# Mutating a nanobody against an antirepressor C-terminal domain protein

The target was an antirepressor protein C-terminal domain-containing protein, possibly a single domain of it.

Target sequence: MIPEYITLAEAAKTLNLGPRKMIRTLKSRGILDNQRLPSWRYTKRGLFKVETKSFHHPVRGLQHSAKTLVSPAGLEFLRKEFAEQIDIQEAS

Starting nanobody (numbered sequentially along the chain): QVQLQESGGGLVQPGGSLRLSCIASGRTSSIKEMGWFRQVPGKERTFVSGIDWKYGDTYYVNSVKGRFTISRDRAKNTVYLQMNSLKPEDTAVYYCAAKVSFINKEYWGQGTQVTVSS

Predicted complex (target, then binder):
Amino acid sequence: MIPEYITLAEAAKTLNLGPRKMIRTLKSRGILDNQRLPSWRYTKRGLFKVETKSFHHPVRGLQHSAKTLVSPAGLEFLRKEFAEQIDIQEAS
Amino acid sequence: QVQLQESGGGLVQPGGSLRLSCIASGRTSSIKEMGWFRQVPGKERTFVSGIDWKYGDTYYVNSVKGRFTISRDRAKNTVYLQMNSLKPEDTAVYYCAAKVSFINKEYWGQGTQVTVSS
Repeated sequence: MIPEYITLAEAAKTLNLGPRKMIRTLKSRGILDNQRLPSWRYTKRGLFKVETKSFHHPVRGLQHSAKTLVSPAGLEFLRKEFAEQIDIQEAS
Repeated sequence: QVQLQESGGGLVQPGGSLRLSCIASGRTSSIKEMGWFRQVPGKERTFVSGIDWKYGDTYYVNSVKGRFTISRDRAKNTVYLQMNSLKPEDTAVYYCAAKVSFINKEYWGQGTQVTVSS
């Protein structure tokens, strides 16, 4: 059985967080780099996965892209990382 | 491309210490992080420790925290793993690894054997 991975934006939506604010916070905490990619600190614990794709751009030739996906365990990690922000929104 | 060469493995008694070294060469300017993995025969390679190359933040699997210390010398493109209080369960082939920043690509060394036995 393969774990279901979701995007960072889908994870933010699930947690009722703004995706841009969540990603900015993760970058400032060093969880993601400037290209939104996670370090071994988080990928080797199974929290995030990097999906890479190759495609042919009609002008720039062969290109590669990388995208961060969130596992179910990663979603729980994010829930804990932002727990006070979520609670503050509901309390108001 | 990046080439990695490990050294420092060997045979040691329980409670002993070893220091592993790994020198990176080639296109090293794009290295994002370096680290160590280990593999016991018949099992998958597992993460041991890593270090962020720019900022020097370190990471450890729980079973080695307090016993192993990763460090780096950016001028020499070298990462070290100081392994103290070694246990028989630490016996494995230890691999140096590097991850580059642009395409999340990993490069691997040939491995060095660490054996902890009485």

Structures and binding outcomes alike were computational estimates, and none was measured.

Step 1. K32R+Y59N+E106L changed one residue in each of the nanobody's three binding loops, the CDRs. The starting design had no reliably modelled position on the target, so the old side chains had no assignable contacts. The variant ranked worse. Its placement was also uncertain, and the start remained the working design.

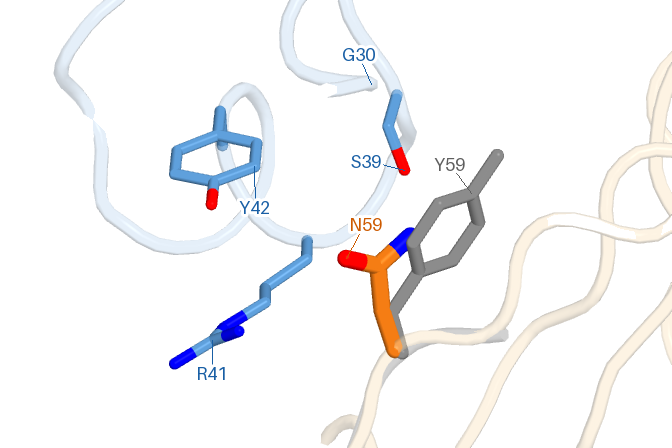
Y59N in an overlay with target S39, R41 and Y42, showing the old side chain in gray, the new one in orange and target residues in blue. Dashes in these pictures mark polar contacts in a single prediction; only those that persist from model to model count as bonds in the text.

Step 2. I103S+N104G replaced two CDR3 neighbors, neither with a known partner, by smaller residues. Predicted binding was weaker, and the pair was dropped. With no dependable model of the complex, no interaction could be blamed.

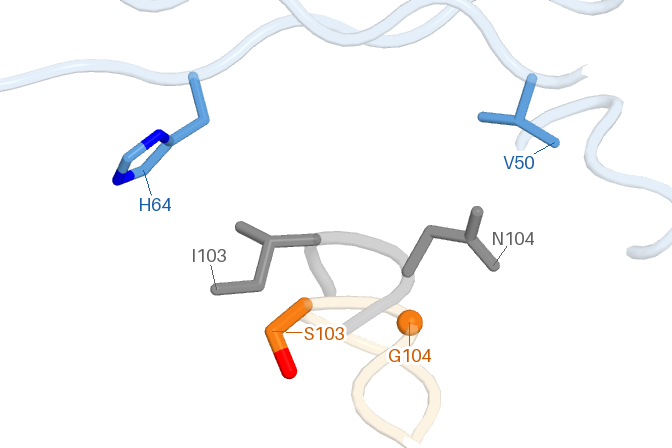
I103S+N104G with target V50 and H64.

Step 3. E33D+Y59M+A97M shortened a CDR1 acid and put flexible methionines in CDR2 and CDR3, all at sites with undefined contacts. The combination was computed to be unfavorable and was not kept. The nanobody again found no convincing orientation.

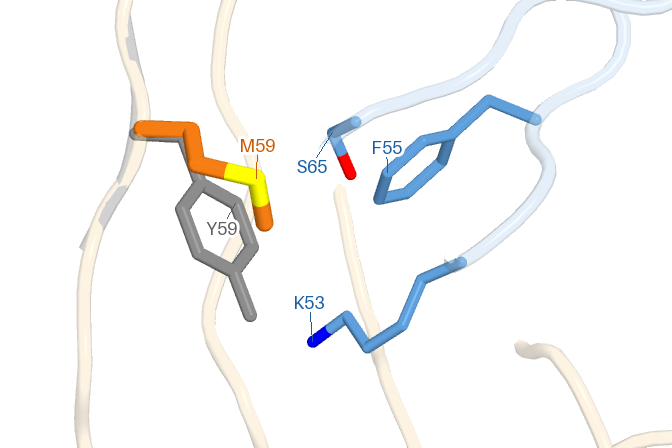
Y59M in an overlay with target K53, F55 and S65.

Step 4. Y59F+I103L+E106I removed a hydroxyl in CDR2 and, in CDR3, reshaped an aliphatic side chain and removed a charge. What the originals touched was unknown. This ranked worse and was set aside, the added hydrophobicity having produced no defined interface.

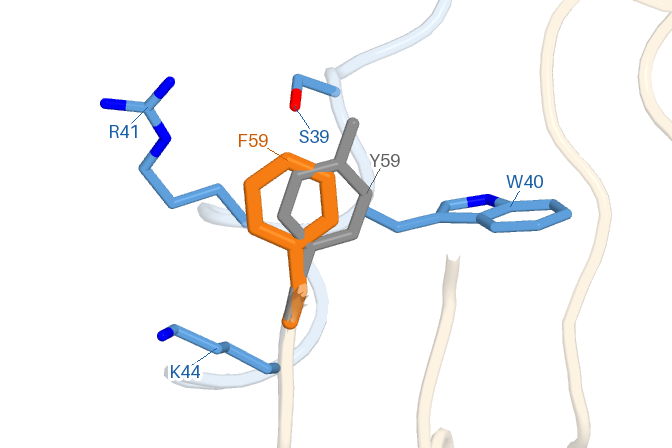
Y59F in an overlay with target S39, W40, R41 and K44.

Step 5. K32R+K99G altered two lysines without established partners, keeping the charge in CDR1 and deleting the side chain in CDR3. Predicted binding was reduced. The docking stayed too uncertain to suggest why, and both lysines were retained.

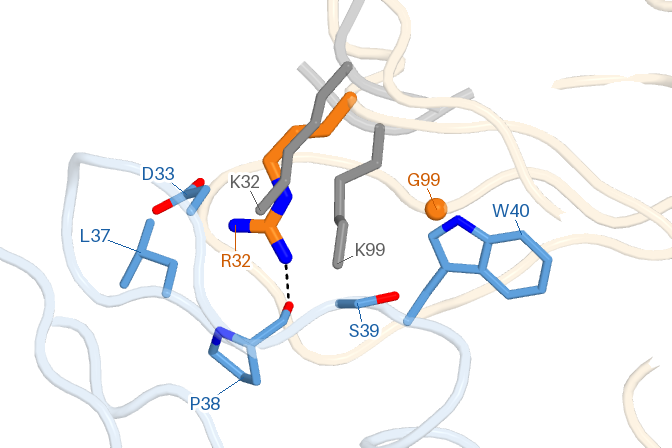
K32R+K99G with target D33, L37, P38, S39 and W40.

Step 6. K32N+G35N+Y59G+I103V put two amides into CDR1, removed the CDR2 ring and trimmed a CDR3 side chain, again with no prior contacts to go on. The variant ranked below the start and was discarded. Its position on the target was unresolved.

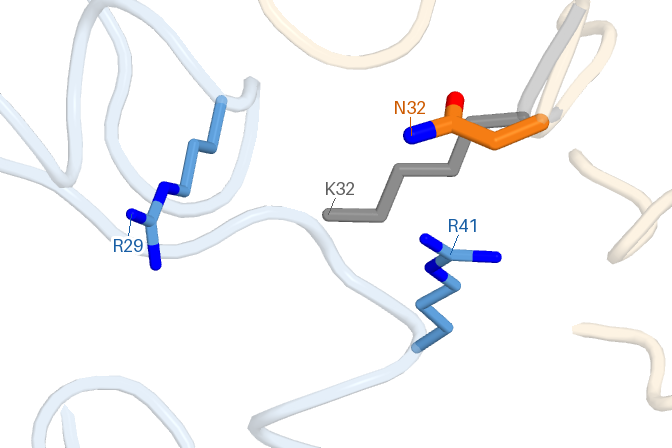
K32N in an overlay with target R29 and R41.

Step 7. Y59R+S101G+E106A added a positive charge to CDR2 and pared back two CDR3 residues, none with identifiable contacts. Predicted binding weakened, and no trustworthy interface emerged to explain it. The working design stayed as it was.

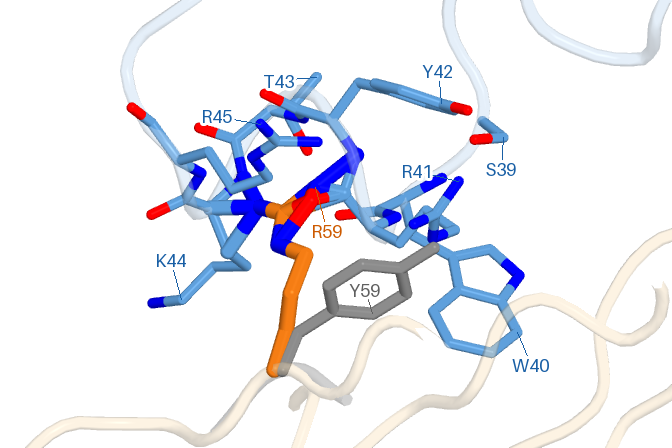
Y59R in an overlay with target S39, W40, R41 and K44.

Step 8. T58A+F102R+I103S shrank a CDR2 residue and made two adjacent hydrophobic CDR3 residues polar. None of the three had a defined partner. Predicted binding improved, and this became the working design. The nanobody now had a credible placement, with R102 lying against the target's loop residue Q35 and hydrogen bonding to it through its own backbone. A58 and S103 made no consistent contact. Arginine plausibly suited this polar loop better than phenylalanine, though the three mutations could not be separated.

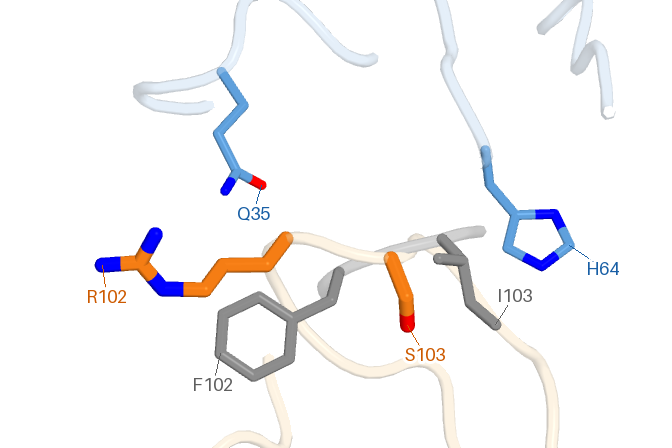
F102R+I103S with target Q35 and H64.

Step 9. K99R+S101R+R102H+N104K reworked CDR3. K99 had rested against target W40, S101 had grazed target Q35, R102 had engaged that same glutamine, and N104 had leaned on target L37. The variant ranked far worse and was rejected. It lost its defined placement, perhaps because bulky cations crowded a loop that lay close to the target, or because histidine could not replace R102.

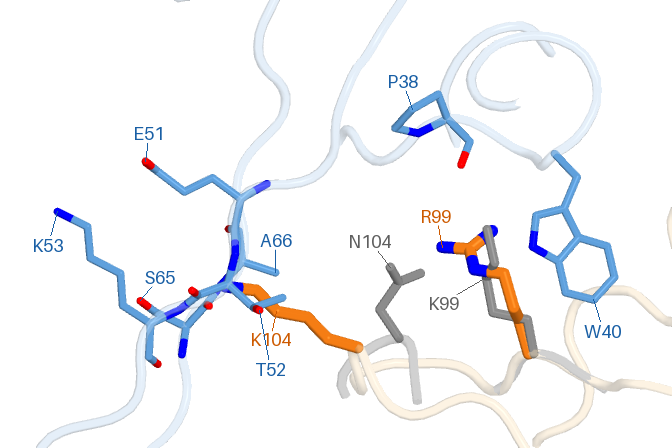
K99R+N104K in an overlay with target P38, W40, E51 and T52.

Step 10. A98Y+N104G enlarged a CDR3 alanine that lightly touched target W40 and removed the side chain that met target L37. The pair was computed to be unfavorable and was left out. The model became uncertain. Losing the leucine contact may have mattered in this background, but the tyrosine could equally have contributed.

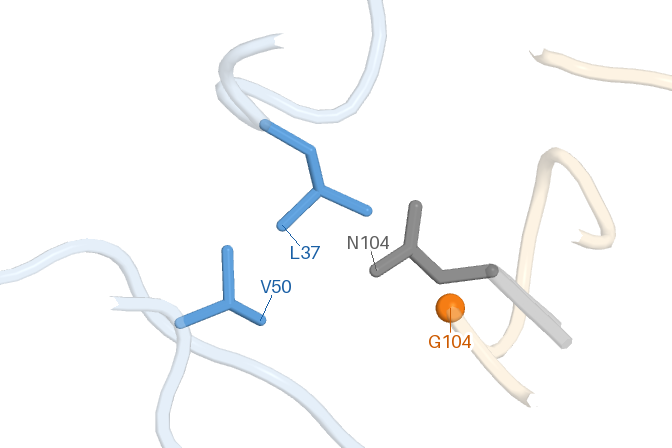
N104G with target L37 and V50.

Step 11. D57E+A97M+K99I lengthened a CDR2 acid at the edge of target R41 and changed two CDR3 residues that sat against target W40. Predicted binding was much weaker, so the working design stood. No reliable complex remained. A long methionine or a beta-branched isoleucine may have fitted poorly beside the tryptophan, although the longer acid was also a suspect.

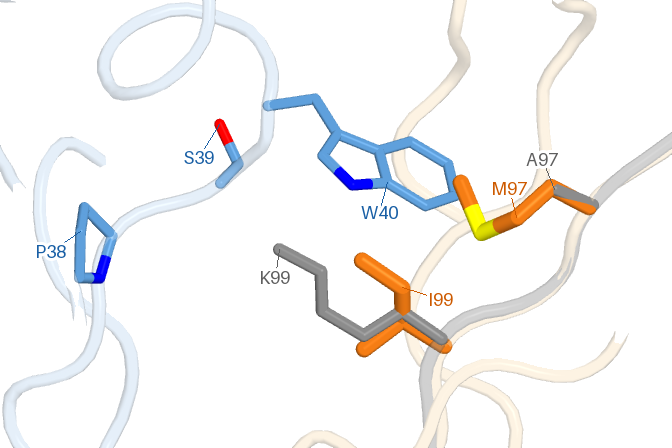
K99I+A97M in an overlay with target P38, S39 and W40.

Step 12. K99L+K105L exchanged two CDR3 lysines for leucines. K99 had contacted target W40, while K105 had no regular partner. The variant ranked better and was carried forward. L99 kept the tryptophan contact, and L105 settled against H64 on a target strand. Elsewhere in CDR3, S103 met target H64, N104 met target V50, and E106 formed a salt bridge with target K44. Leucine probably offered these rings a nonpolar surface without the cost of burying a charge, and shedding two cations may have eased the approach to the target's basic helix.

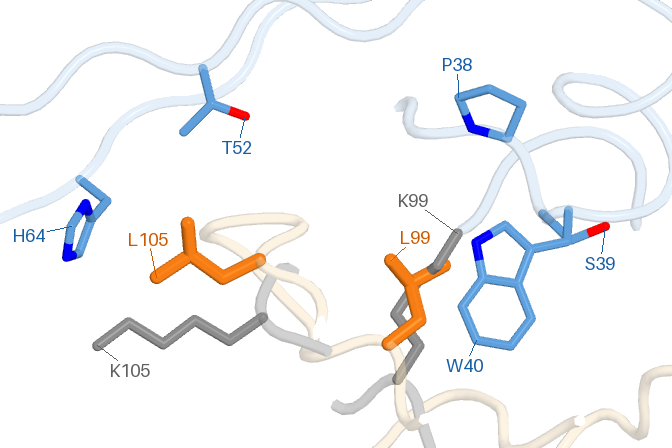
K99L+K105L with target W40, T52 and H64.

Step 13. G35I+Y59F+S101R+S103A touched all three loops. G35 had skimmed target W40, Y59 had lain against target W40 and R41, and S101 had brushed target Q35. S103 had contacted target H64 and made a backbone hydrogen bond to target T52. Predicted binding fell sharply, and the variant was abandoned. Its orientation was no longer clear. Isoleucine may have filled space the tryptophan needed, but the added arginine or either lost hydroxyl could also have counted.

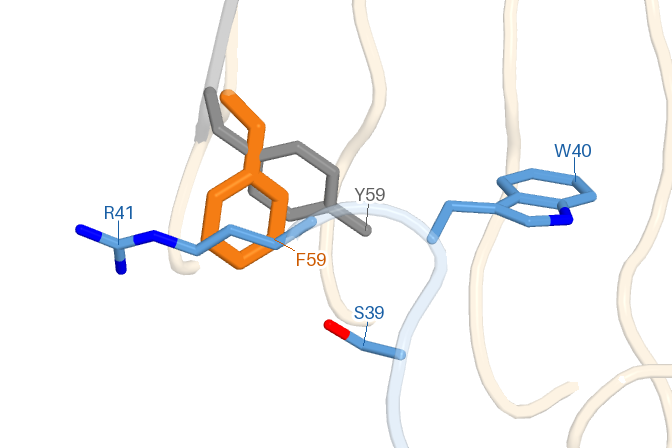
Y59F in an overlay with target S39, W40 and R41.

Step 14. A97G+A98Y+V100E+N104G changed four CDR3 residues. A97 had pressed against target W40, A98 had just reached it, V100 had no lasting contact, and N104 had met target V50. The set was computed to be favorable and became the working design. G97 and Y98 touched the tryptophan only lightly, E100 had no steady partner, and G104 skirted target L37, V50, T52 and A66. L105 gained a contact with target T52. These slight contacts did not explain the gain well, though the glycines may have let the loop reseat. A98Y+N104G had ranked worse in step 10, so its effect apparently depended on the surrounding sequence.

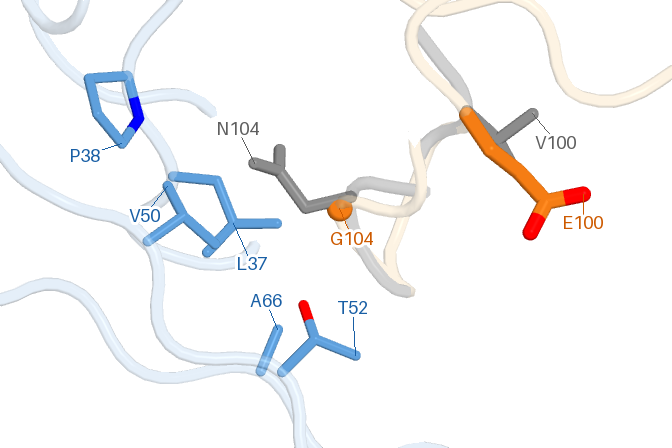
N104G+V100E with target L37, P38, V50, T52 and A66.

Step 15. K32V+G97R+R102G removed the CDR1 lysine that formed a salt bridge with target D33, enlarged the glycine beside target W40, and deleted the side chain against target Q35. It ranked far worse and was not adopted. The modelled interface dissolved, consistent with losing two holds on the target's loop while crowding its tryptophan.

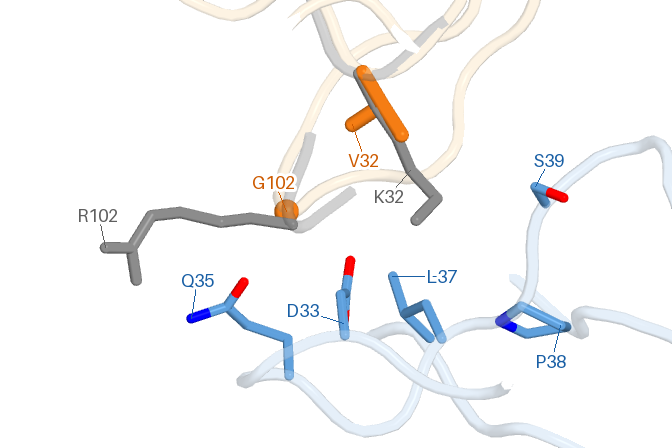
R102G+K32V in an overlay with target D33, Q35, L37 and P38.

Step 16. S30I+D52N+K54R made a CDR1 serine hydrophobic and, in CDR2, neutralized an acid and swapped one base for another. None of the old residues consistently touched the target. Predicted binding was stronger, and all three mutations joined the working design. The new residues made no steady contact either, but binder K32 now nestled against target D33, and binder D57 gained a salt bridge with target R41. The benefit was presumably indirect, perhaps through the shape of the two loops.

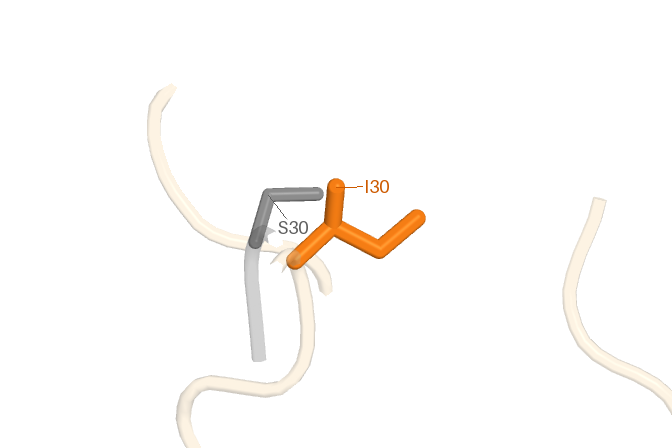
S30I, with no target residue close enough to be drawn.

Step 17. D57E+R102V+G104D changed the acid paired with target R41, the arginine alongside target Q35, and the glycine near target L37, V50 and T52. The combination was computed to be strongly unfavorable and was dropped. The placement became unreliable. Aspartate would likely be costly to bury against that largely nonpolar patch, while the other mutations may have disturbed the salt bridge and the glutamine contact.

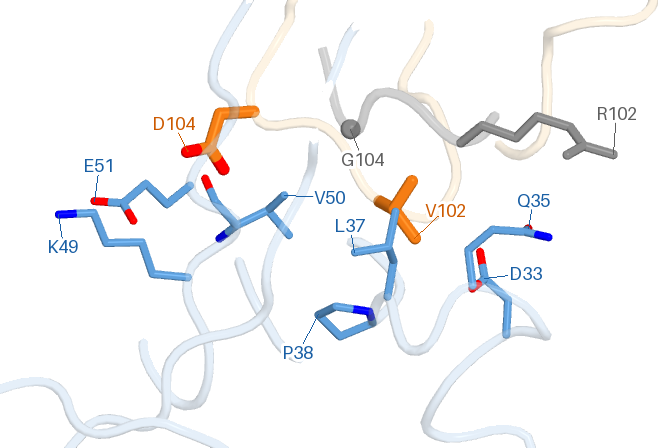
R102V+G104D in an overlay with target Q35, L37, P38 and V50.

Step 18. L99K+L105K restored the original lysines where leucines had been contacting target W40 and T52. Predicted binding was greatly reduced, and the leucines stayed. The nanobody no longer docked in a well-defined way. Together with step 12, this supported the leucine pair in two backgrounds, probably for its uncharged packing surface, without showing which member mattered more.

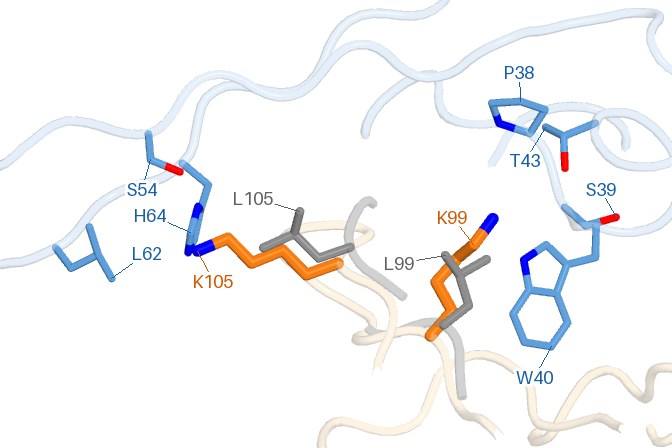
L99K+L105K in an overlay with target P38, W40, L62 and H64.

Step 19. K32D+G35V+G50D reversed a charge in CDR1 and gave side chains to two glycines that bordered target W40. K32 had paired with target D33 and hydrogen bonded to the backbone of target L37 and P38. The variant ranked far worse and was discarded. No dependable interface survived. Aspartate at 32 would be expected to repel target D33 and could not donate those hydrogen bonds, and the other new side chains may have obstructed the tryptophan.

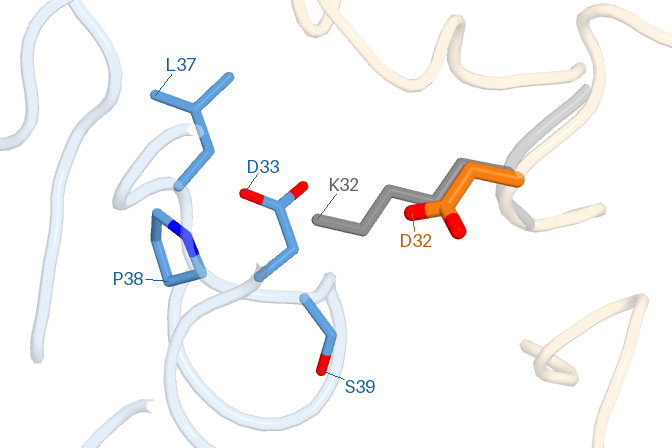
K32D in an overlay with target D33, L37, P38 and S39.

The best design was the one from step 16, carrying the mutations of steps 8, 12, 14 and 16. It ranked far better than the start, and its interface was predicted with confidence.

Final nanobody: QVQLQESGGGLVQPGGSLRLSCIASGRTSIIKEMGWFRQVPGKERTFVSGINWRYGDAYYVNSVKGRFTISRDRAKNTVYLQMNSLKPEDTAVYYCGYLESRSGLEYWGQGTQVTVSS

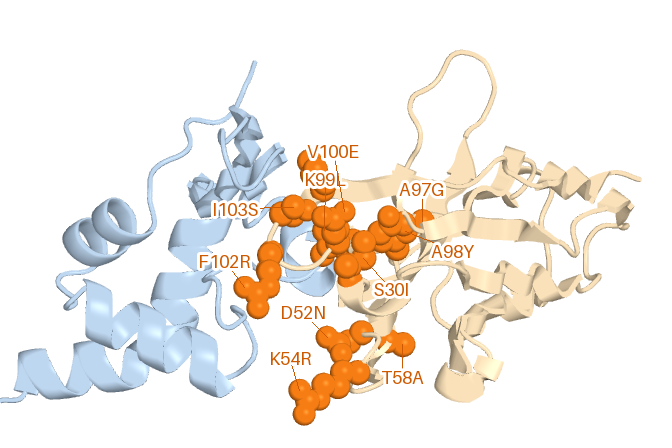
The final complex, with the target in pale blue, the nanobody in pale orange and side chains that differ from the start as orange spheres.

The predictions favored a binder built around the target's helical W40. Binder F37 and F47 from the framework, Y59 and L99 surrounded it with aromatic and aliphatic surface, while E33 and E106 both lay against it, hydrogen bonding to its backbone and side chain respectively. Small residues nearby, glycine at binder 35, 50 and 97, appeared to leave it room. On either side, the models favored complementary charges: binder D57 for target R41, E106 for target K44, and K32 for target D33 and the adjoining loop backbone. In CDR3 they favored arginine at 102 beside target Q35, then serine, glycine and leucine at 103 to 105 along the strand surface bearing target V50, T52 and H64.

The changes to avoid, by these predictions, were lysines at binder 99 and 105 together, bulk at 35, 50 or 97, charge at 104, and replacement of K32, D57, Y59 or R102. Hydrophobicity alone was no guarantee at 99, since the isoleucine variant ranked far worse. Every step combined mutations, so each single-position preference remained an inference.